Designing an antibody against a Streptococcus parauberis protein

An arginine, long and positively charged, stands between a serine and a valine on a β-strand of the target, a conserved domain protein from Streptococcus parauberis. The sequence shown may be just one domain of it.

Target sequence: MKREKIPSQLVESIGWENEIVEIQFLNGYIHRFQDIPKIYFDELMLNITDEKIHDFATNNAGSRVRKERR

Starting antibody Fv: VH: EVQLVESGGGLVQPGGSLRLSCVASGLTISDYAMSWVRQAPGKGLEWVSAISAGGGDTYYSDSVKGRFTISRDSSMNTLYLQMDSLRVEDTAVYFCARDLPYDDSEDDIFTPNFDYWGQGTLVTVSS VL: QSVVTQPPSVSAAPGQKVTISCSGGSFGVVILYVSWYQQLPGTAPKLLIYDNSNRPSGIPDRFSGSKSGTSATLDITGLQTGDEADYYCGTFLIVADKVVFGGGTKLTVL

All structures and binding effects here are predicted by computation, and none is measured. HC and LC mark the antibody's heavy and light chains, numbered sequentially; residues without a chain label are the target's. Each round modifies the incumbent, the best design so far, and is compared with it. The starting design has no reliable pose, so its contacts are unknown.

Round 1. Q: What follows from changing HC aspartate 107 to asparagine, in CDR-H3, and LC valine 30 to isoleucine, in CDR-L1? A: Predicted binding is about the same, and the incumbent stays. LC Ile30 rests against Phe25 and His54, while HC Asn107 finds no lasting partner. That small hydrophobic contact seems insufficient here.

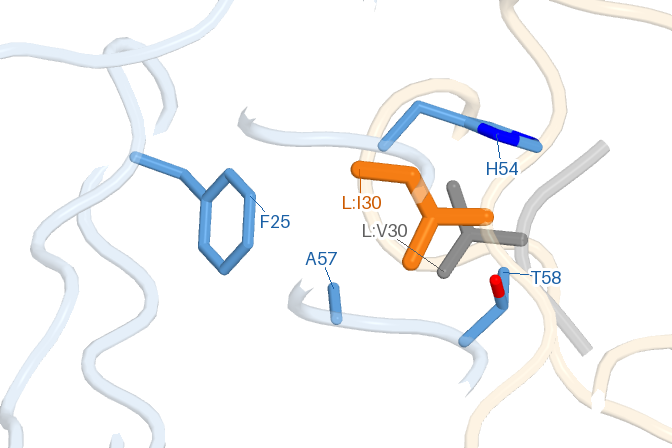
LC valine 30 to isoleucine with Phe25, His54, Ala57 and Thr58; close-ups show the old side chain gray, the new one orange and target residues blue. These views use one predicted model apiece and draw its polar contacts as dashes; the text goes by what most predictions agree on, which may be fewer bonds.

Round 2. Q: How does the design fare with HC tyrosine 102 to glutamate (CDR-H3) and LC tyrosine 33 to histidine (CDR-L1)? A: It is predicted to bind worse and is dropped. Two large rings give way to more polar groups, but with no dependable pose, contacts cannot explain the result.

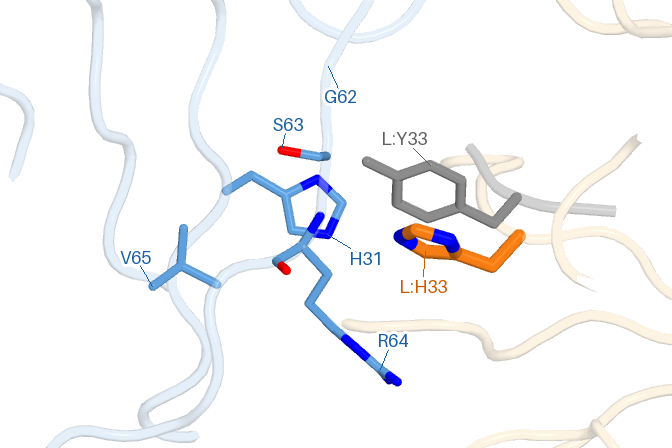
LC tyrosine 33 to histidine with His31 and Gly62 through Val65.

Round 3. Q: What about HC phenylalanine 110 to isoleucine in CDR-H3, plus LC glycine 28 to asparagine and LC tyrosine 33 to asparagine in CDR-L1? A: The prediction hardly moves, so none is kept. The antibody's placement remains uncertain.

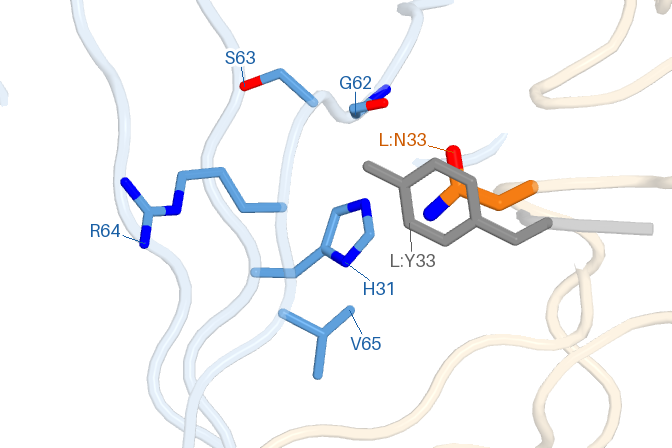
LC tyrosine 33 to asparagine with His31 and Gly62 through Val65.

Round 4. Q: What happens when HC aspartate 107 to asparagine accompanies LC valine 95 to leucine, in CDR-L3? A: The variant is predicted to bind about as well as the incumbent, which remains. Again there is no trustworthy interface to interpret.

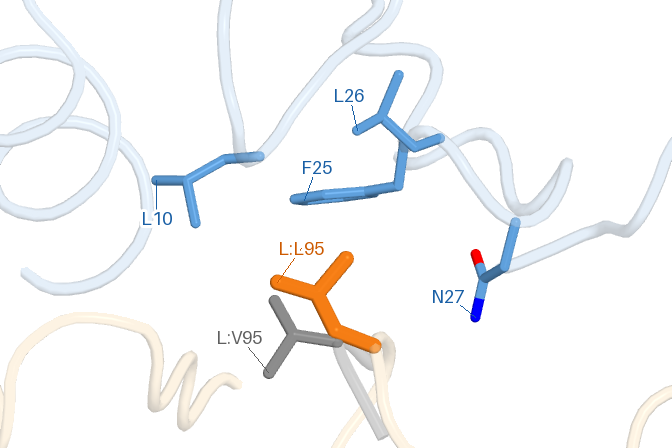
LC valine 95 to leucine with Leu10, Phe25, Leu26 and Asn27.

Round 5. Q: How does CDR-L3 take LC phenylalanine 92 to tyrosine and LC isoleucine 94 to arginine? A: Worse binding is predicted, and both are discarded. They add a hydroxyl and a charge to a hydrophobic loop, though the unsettled pose leaves the cause open.

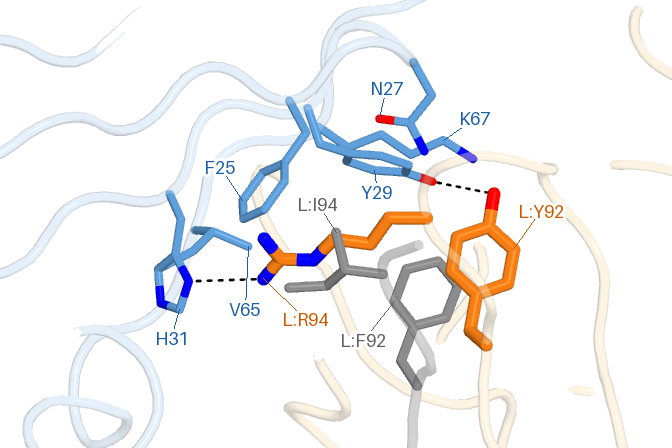
LC isoleucine 94 to arginine and LC phenylalanine 92 to tyrosine with Phe25, Asn27, Tyr29, His31, Val65 and Lys67.

Round 6. Q: What comes of HC tyrosine 59 to arginine (CDR-H2), HC aspartate 103 to valine (CDR-H3) and LC phenylalanine 27 to asparagine (CDR-L1)? A: This trio is predicted to bind worse and is set aside. It makes the antibody more positive, which might not suit a target carrying many arginines, but no firm pose supports that guess.

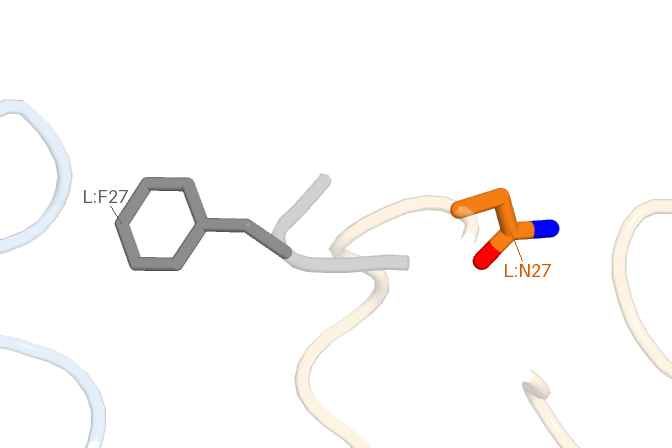
LC phenylalanine 27 to asparagine, with the old binder laid onto the new pose and no target residue close enough to draw.

Round 7. Q: What is the effect of HC proline 112 to glutamate (CDR-H3), LC valine 30 to isoleucine and LC tyrosine 33 to asparagine? A: The design is predicted to bind far better and becomes the incumbent, now with a defined pose. HC Glu112 forms a salt bridge with Arg64, LC Ile30 lies against Phe25 and His54, and LC Asn33 hydrogen-bonds to the Gly62 backbone. Both LC substitutions appeared separately in neutral rounds, so the new charge pair, or the combination, may be what settles the pose.

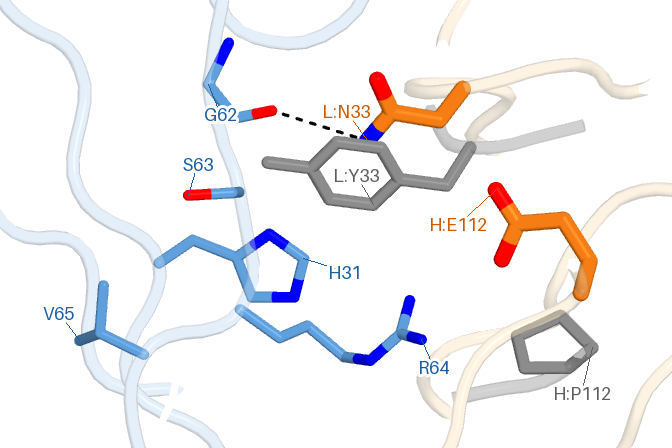
LC tyrosine 33 to asparagine and HC proline 112 to glutamate with His31 and Gly62 through Val65.

Round 8. Q: LC Ile31, in CDR-L1, grazes Thr58, and LC Phe92 presses against Tyr29 and Arg64. What follows from LC isoleucine 31 to valine with LC phenylalanine 92 to tyrosine? A: Far worse binding is predicted, so the incumbent holds. LC Val31 has no stable contact, and LC Tyr92 keeps only Tyr29. LC Ile94 loses Tyr29, while LC Asp97 trades its bonds with Tyr29 and Lys67 for one with Asn27. The added hydroxyl may disturb the fit of CDR-L3.

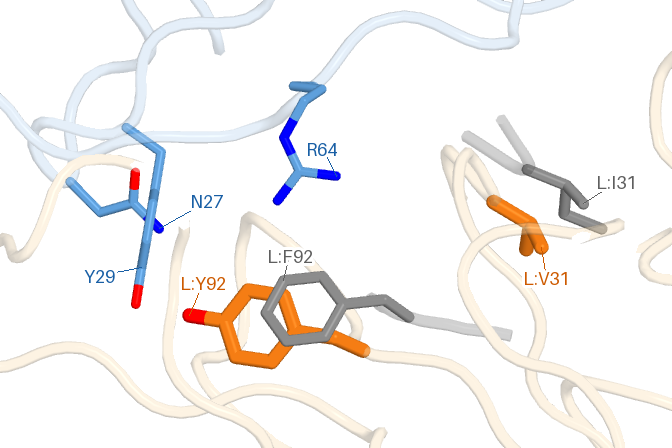
LC phenylalanine 92 to tyrosine and LC isoleucine 31 to valine with Asn27, Tyr29 and Arg64.

Round 9. Q: HC Thr28, in CDR-H1, has no consistent partner, and LC Phe92 meets Tyr29 and Arg64. How do HC threonine 28 to isoleucine and LC phenylalanine 92 to leucine fare? A: The pair is predicted to bind far worse and is rejected. The pose becomes unreliable again. Losing the ring is the likelier cause, since leucine offers no flat face to those target side chains.

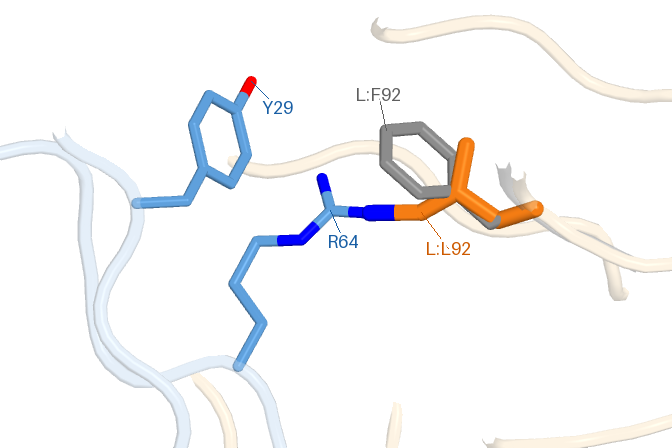
LC phenylalanine 92 to leucine with Tyr29 and Arg64.

Round 10. Q: HC Ile109, in CDR-H3, contacts Tyr29, Arg64, Val65 and Arg66, while LC Val95 brushes Leu10 and Asn27. What about HC isoleucine 109 to leucine and LC valine 95 to leucine? A: Together they are predicted to bind far better, and both carry forward. HC Leu109 lies against Arg64 and Arg66, and LC Leu95 settles onto Leu10 and Phe25. Its longer reach into this hydrophobic patch plausibly helps, perhaps needing an established pose that round 4 lacked.

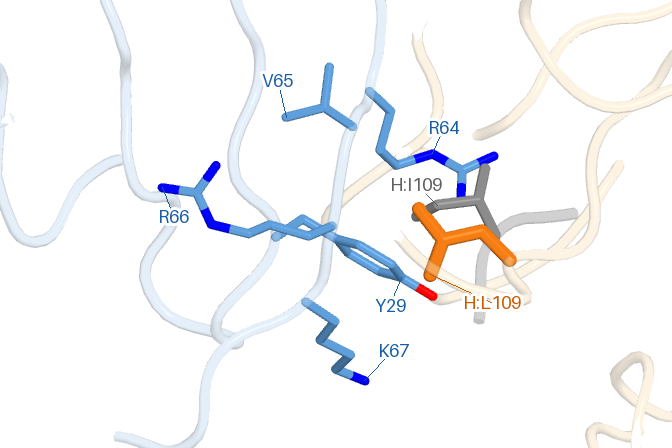
HC isoleucine 109 to leucine with Tyr29 and Arg64 through Lys67.

Round 11. Q: The HC Phe110 backbone hydrogen-bonds to Arg64, and LC Phe27 leans on Asp50 and His54. What results from HC phenylalanine 110 to isoleucine and LC phenylalanine 27 to isoleucine? A: Better binding is predicted, making this the incumbent. HC Ile110 preserves the backbone bond. LC Ile27 still touches His54 and adds a backbone hydrogen bond to it, although LC Thr70 loses Thr58. The smaller side chain may let CDR-L1 sit more snugly against the helix.

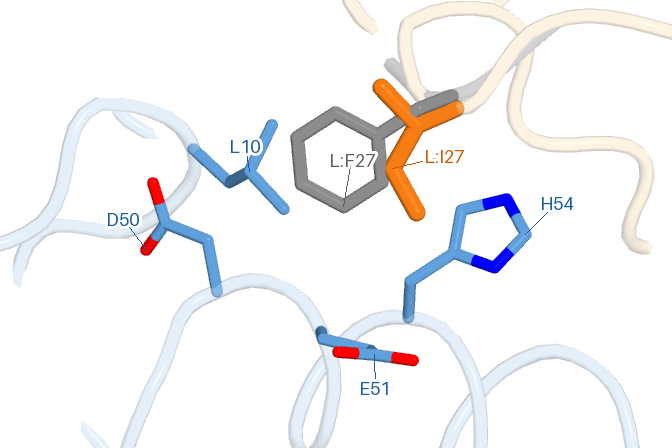
LC phenylalanine 27 to isoleucine with Leu10, Asp50, Glu51 and His54.

Round 12. Q: HC Leu109 now covers Arg64, Val65 and Arg66, and LC Phe92 still meets Tyr29 and Arg64. What do HC leucine 109 to tyrosine and LC phenylalanine 92 to leucine do? A: The variant is predicted to bind far worse and is discarded. HC Tyr109 additionally reaches Tyr29 and Lys67 and hydrogen-bonds to the strand's backbone, while HC Asp108 pairs with Arg69. But LC Leu92 loses Tyr29, HC Asp104 loses Ser63, and HC Glu106 loses its bonds to Arg32 and Val65. Crowding of CDR-H3, the missing LC ring, or both may outweigh the gains.

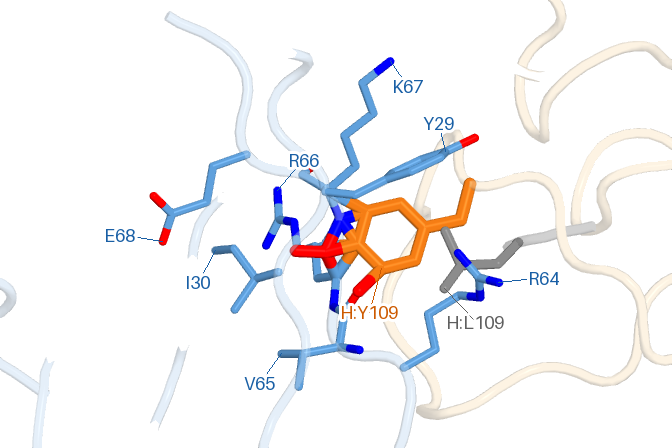
HC leucine 109 to tyrosine with Tyr29, Ile30 and Arg64 through Glu68.

Round 13. Q: HC Asp107 hydrogen-bonds to the Val65 and Lys67 backbones and touches Arg66. LC Ile94 contacts Phe25, Tyr29 and Arg64, and its backbone bonds to Asn27. What about HC aspartate 107 to tryptophan and LC isoleucine 94 to tyrosine? A: The incumbent stays, as this pair is predicted to bind far worse. HC Trp107 holds no lasting contact, and HC Glu106 loses its salt bridges with Arg32 and Arg66. LC Tyr94 exchanges Arg64 for His31. The bulky indole probably disrupts the loop's pairing with the strand.

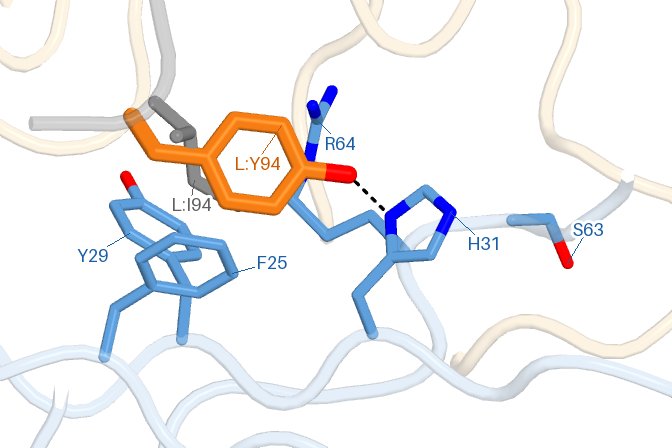
LC isoleucine 94 to tyrosine with Phe25, Tyr29, His31, Ser63 and Arg64.

Round 14. Q: LC Ile31 skims Thr58, and LC Leu95 rests on Phe25. How do LC isoleucine 31 to leucine and LC leucine 95 to alanine compare? A: They are predicted to bind far worse, and neither is kept. LC Leu31 has no regular partner, and LC Ala95 only grazes Asn27. Although LC Leu32 picks up Phe25, alanine seems too short for that patch, consistent with round 10.

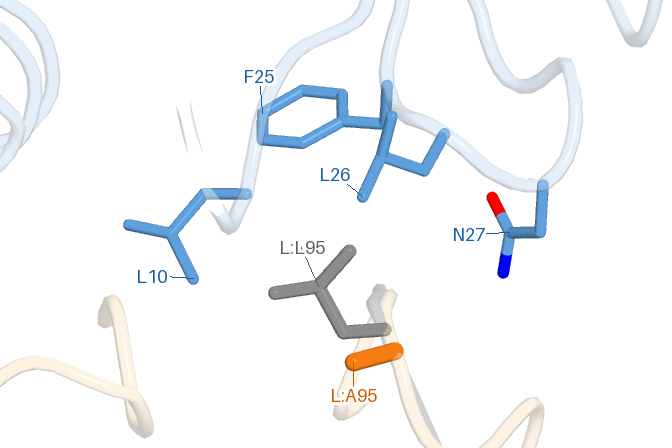
LC leucine 95 to alanine with Leu10, Phe25, Leu26 and Asn27.

Round 15. Q: The LC Val29 backbone hydrogen-bonds to His54. LC Asp97, in CDR-L3, touches and hydrogen-bonds to Tyr29 and forms a salt bridge with Lys67. What follows from LC valine 29 to tyrosine (CDR-L1) and LC aspartate 97 to isoleucine? A: Predicted binding is far worse, so both are dropped. LC Tyr29 retains the backbone bond, but LC Ile97 merely lies against Asn27 and Tyr29. The pose shifts, and HC bonds to Arg32, Ser63 and Arg69 break. Removing the carboxylate likely releases an anchor.

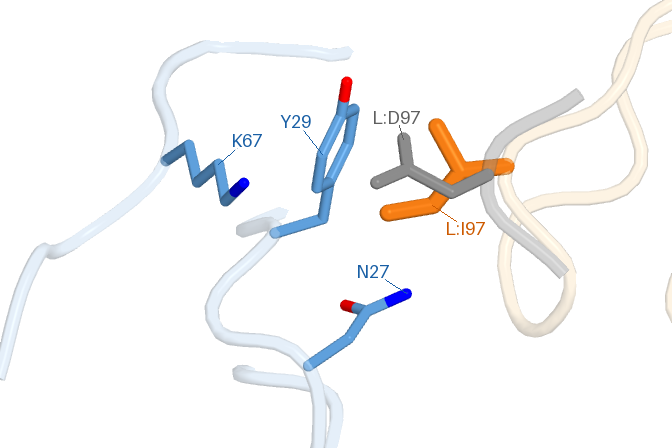
LC aspartate 97 to isoleucine with Asn27, Tyr29 and Lys67.

Round 16. Q: HC Ser105, in CDR-H3, brushes Val65, and LC Leu32, in CDR-L1, sits against His31 and Ala57. What comes of HC serine 105 to isoleucine and LC leucine 32 to serine? A: The design is predicted to bind worse, leaving the incumbent in place. HC Ile105 only skims Arg64 and Val65, and LC Ser32 scarcely reaches His31. LC Asn33 loses Gly62, LC Gly69 loses Asn59, and LC Ile94 loses Arg64. Leucine's bulk may brace these neighboring contacts.

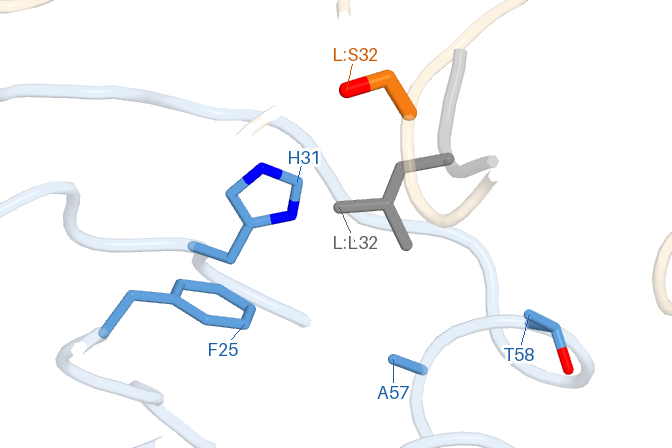
LC leucine 32 to serine with Phe25, His31, Ala57 and Thr58.

The best design comes from round 11 and carries the substitutions of rounds 7, 10 and 11. It has a confidently modelled interface and is predicted to bind far better than the start.

Final design: VH: EVQLVESGGGLVQPGGSLRLSCVASGLTISDYAMSWVRQAPGKGLEWVSAISAGGGDTYYSDSVKGRFTISRDSSMNTLYLQMDSLRVEDTAVYFCARDLPYDDSEDDLITENFDYWGQGTLVTVSS VL: QSVVTQPPSVSAAPGQKVTISCSGGSIGVIILNVSWYQQLPGTAPKLLIYDNSNRPSGIPDRFSGSKSGTSATLDITGLQTGDEADYYCGTFLILADKVVFGGGTKLTVL

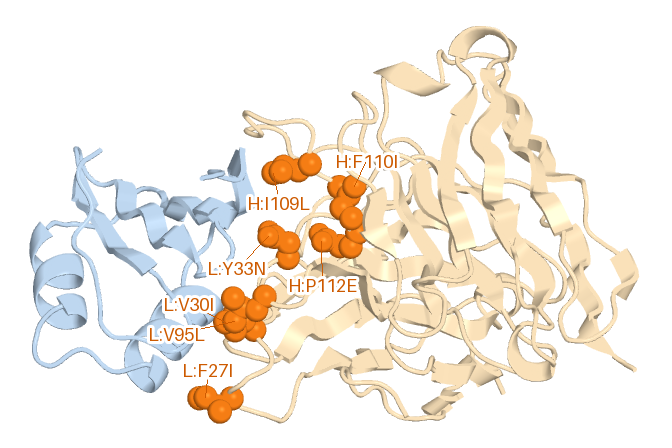
The final complex, with the target pale blue, the binder pale orange and side chains that differ from the start as orange spheres.

What does this target want? No substitution is tested alone, so each preference is an inference. The predictions favor acids facing its basic residues: HC Glu106 with Arg32 and Arg66, HC Asp57 with Arg69, and LC Asp97 with Lys67. HC Glu112 arrives with the defined pose, though its salt bridge is not among the final contacts. Along the Arg64 strand, the models favor backbone hydrogen bonds from HC Glu106, HC Asp107 and HC Ile110, packing from HC Tyr102 and HC Leu109, and a small polar LC Asn33 at Gly62.

On the hydrophobic side, the predictions favor the plain ring of LC Phe92 against Tyr29 and Arg64, with medium aliphatic side chains nearby: LC Ile94 and LC Leu95 on Phe25, LC Ile30 on Leu10, LC Ile27 on His54, and LC Leu32 on His31 and Ala57. They argue against replacing LC Phe92 or LC Asp97, shrinking LC Leu32 or LC Leu95, and placing large rings at HC 107, HC 109 or LC 94, where new contacts can come with the loss of established ones.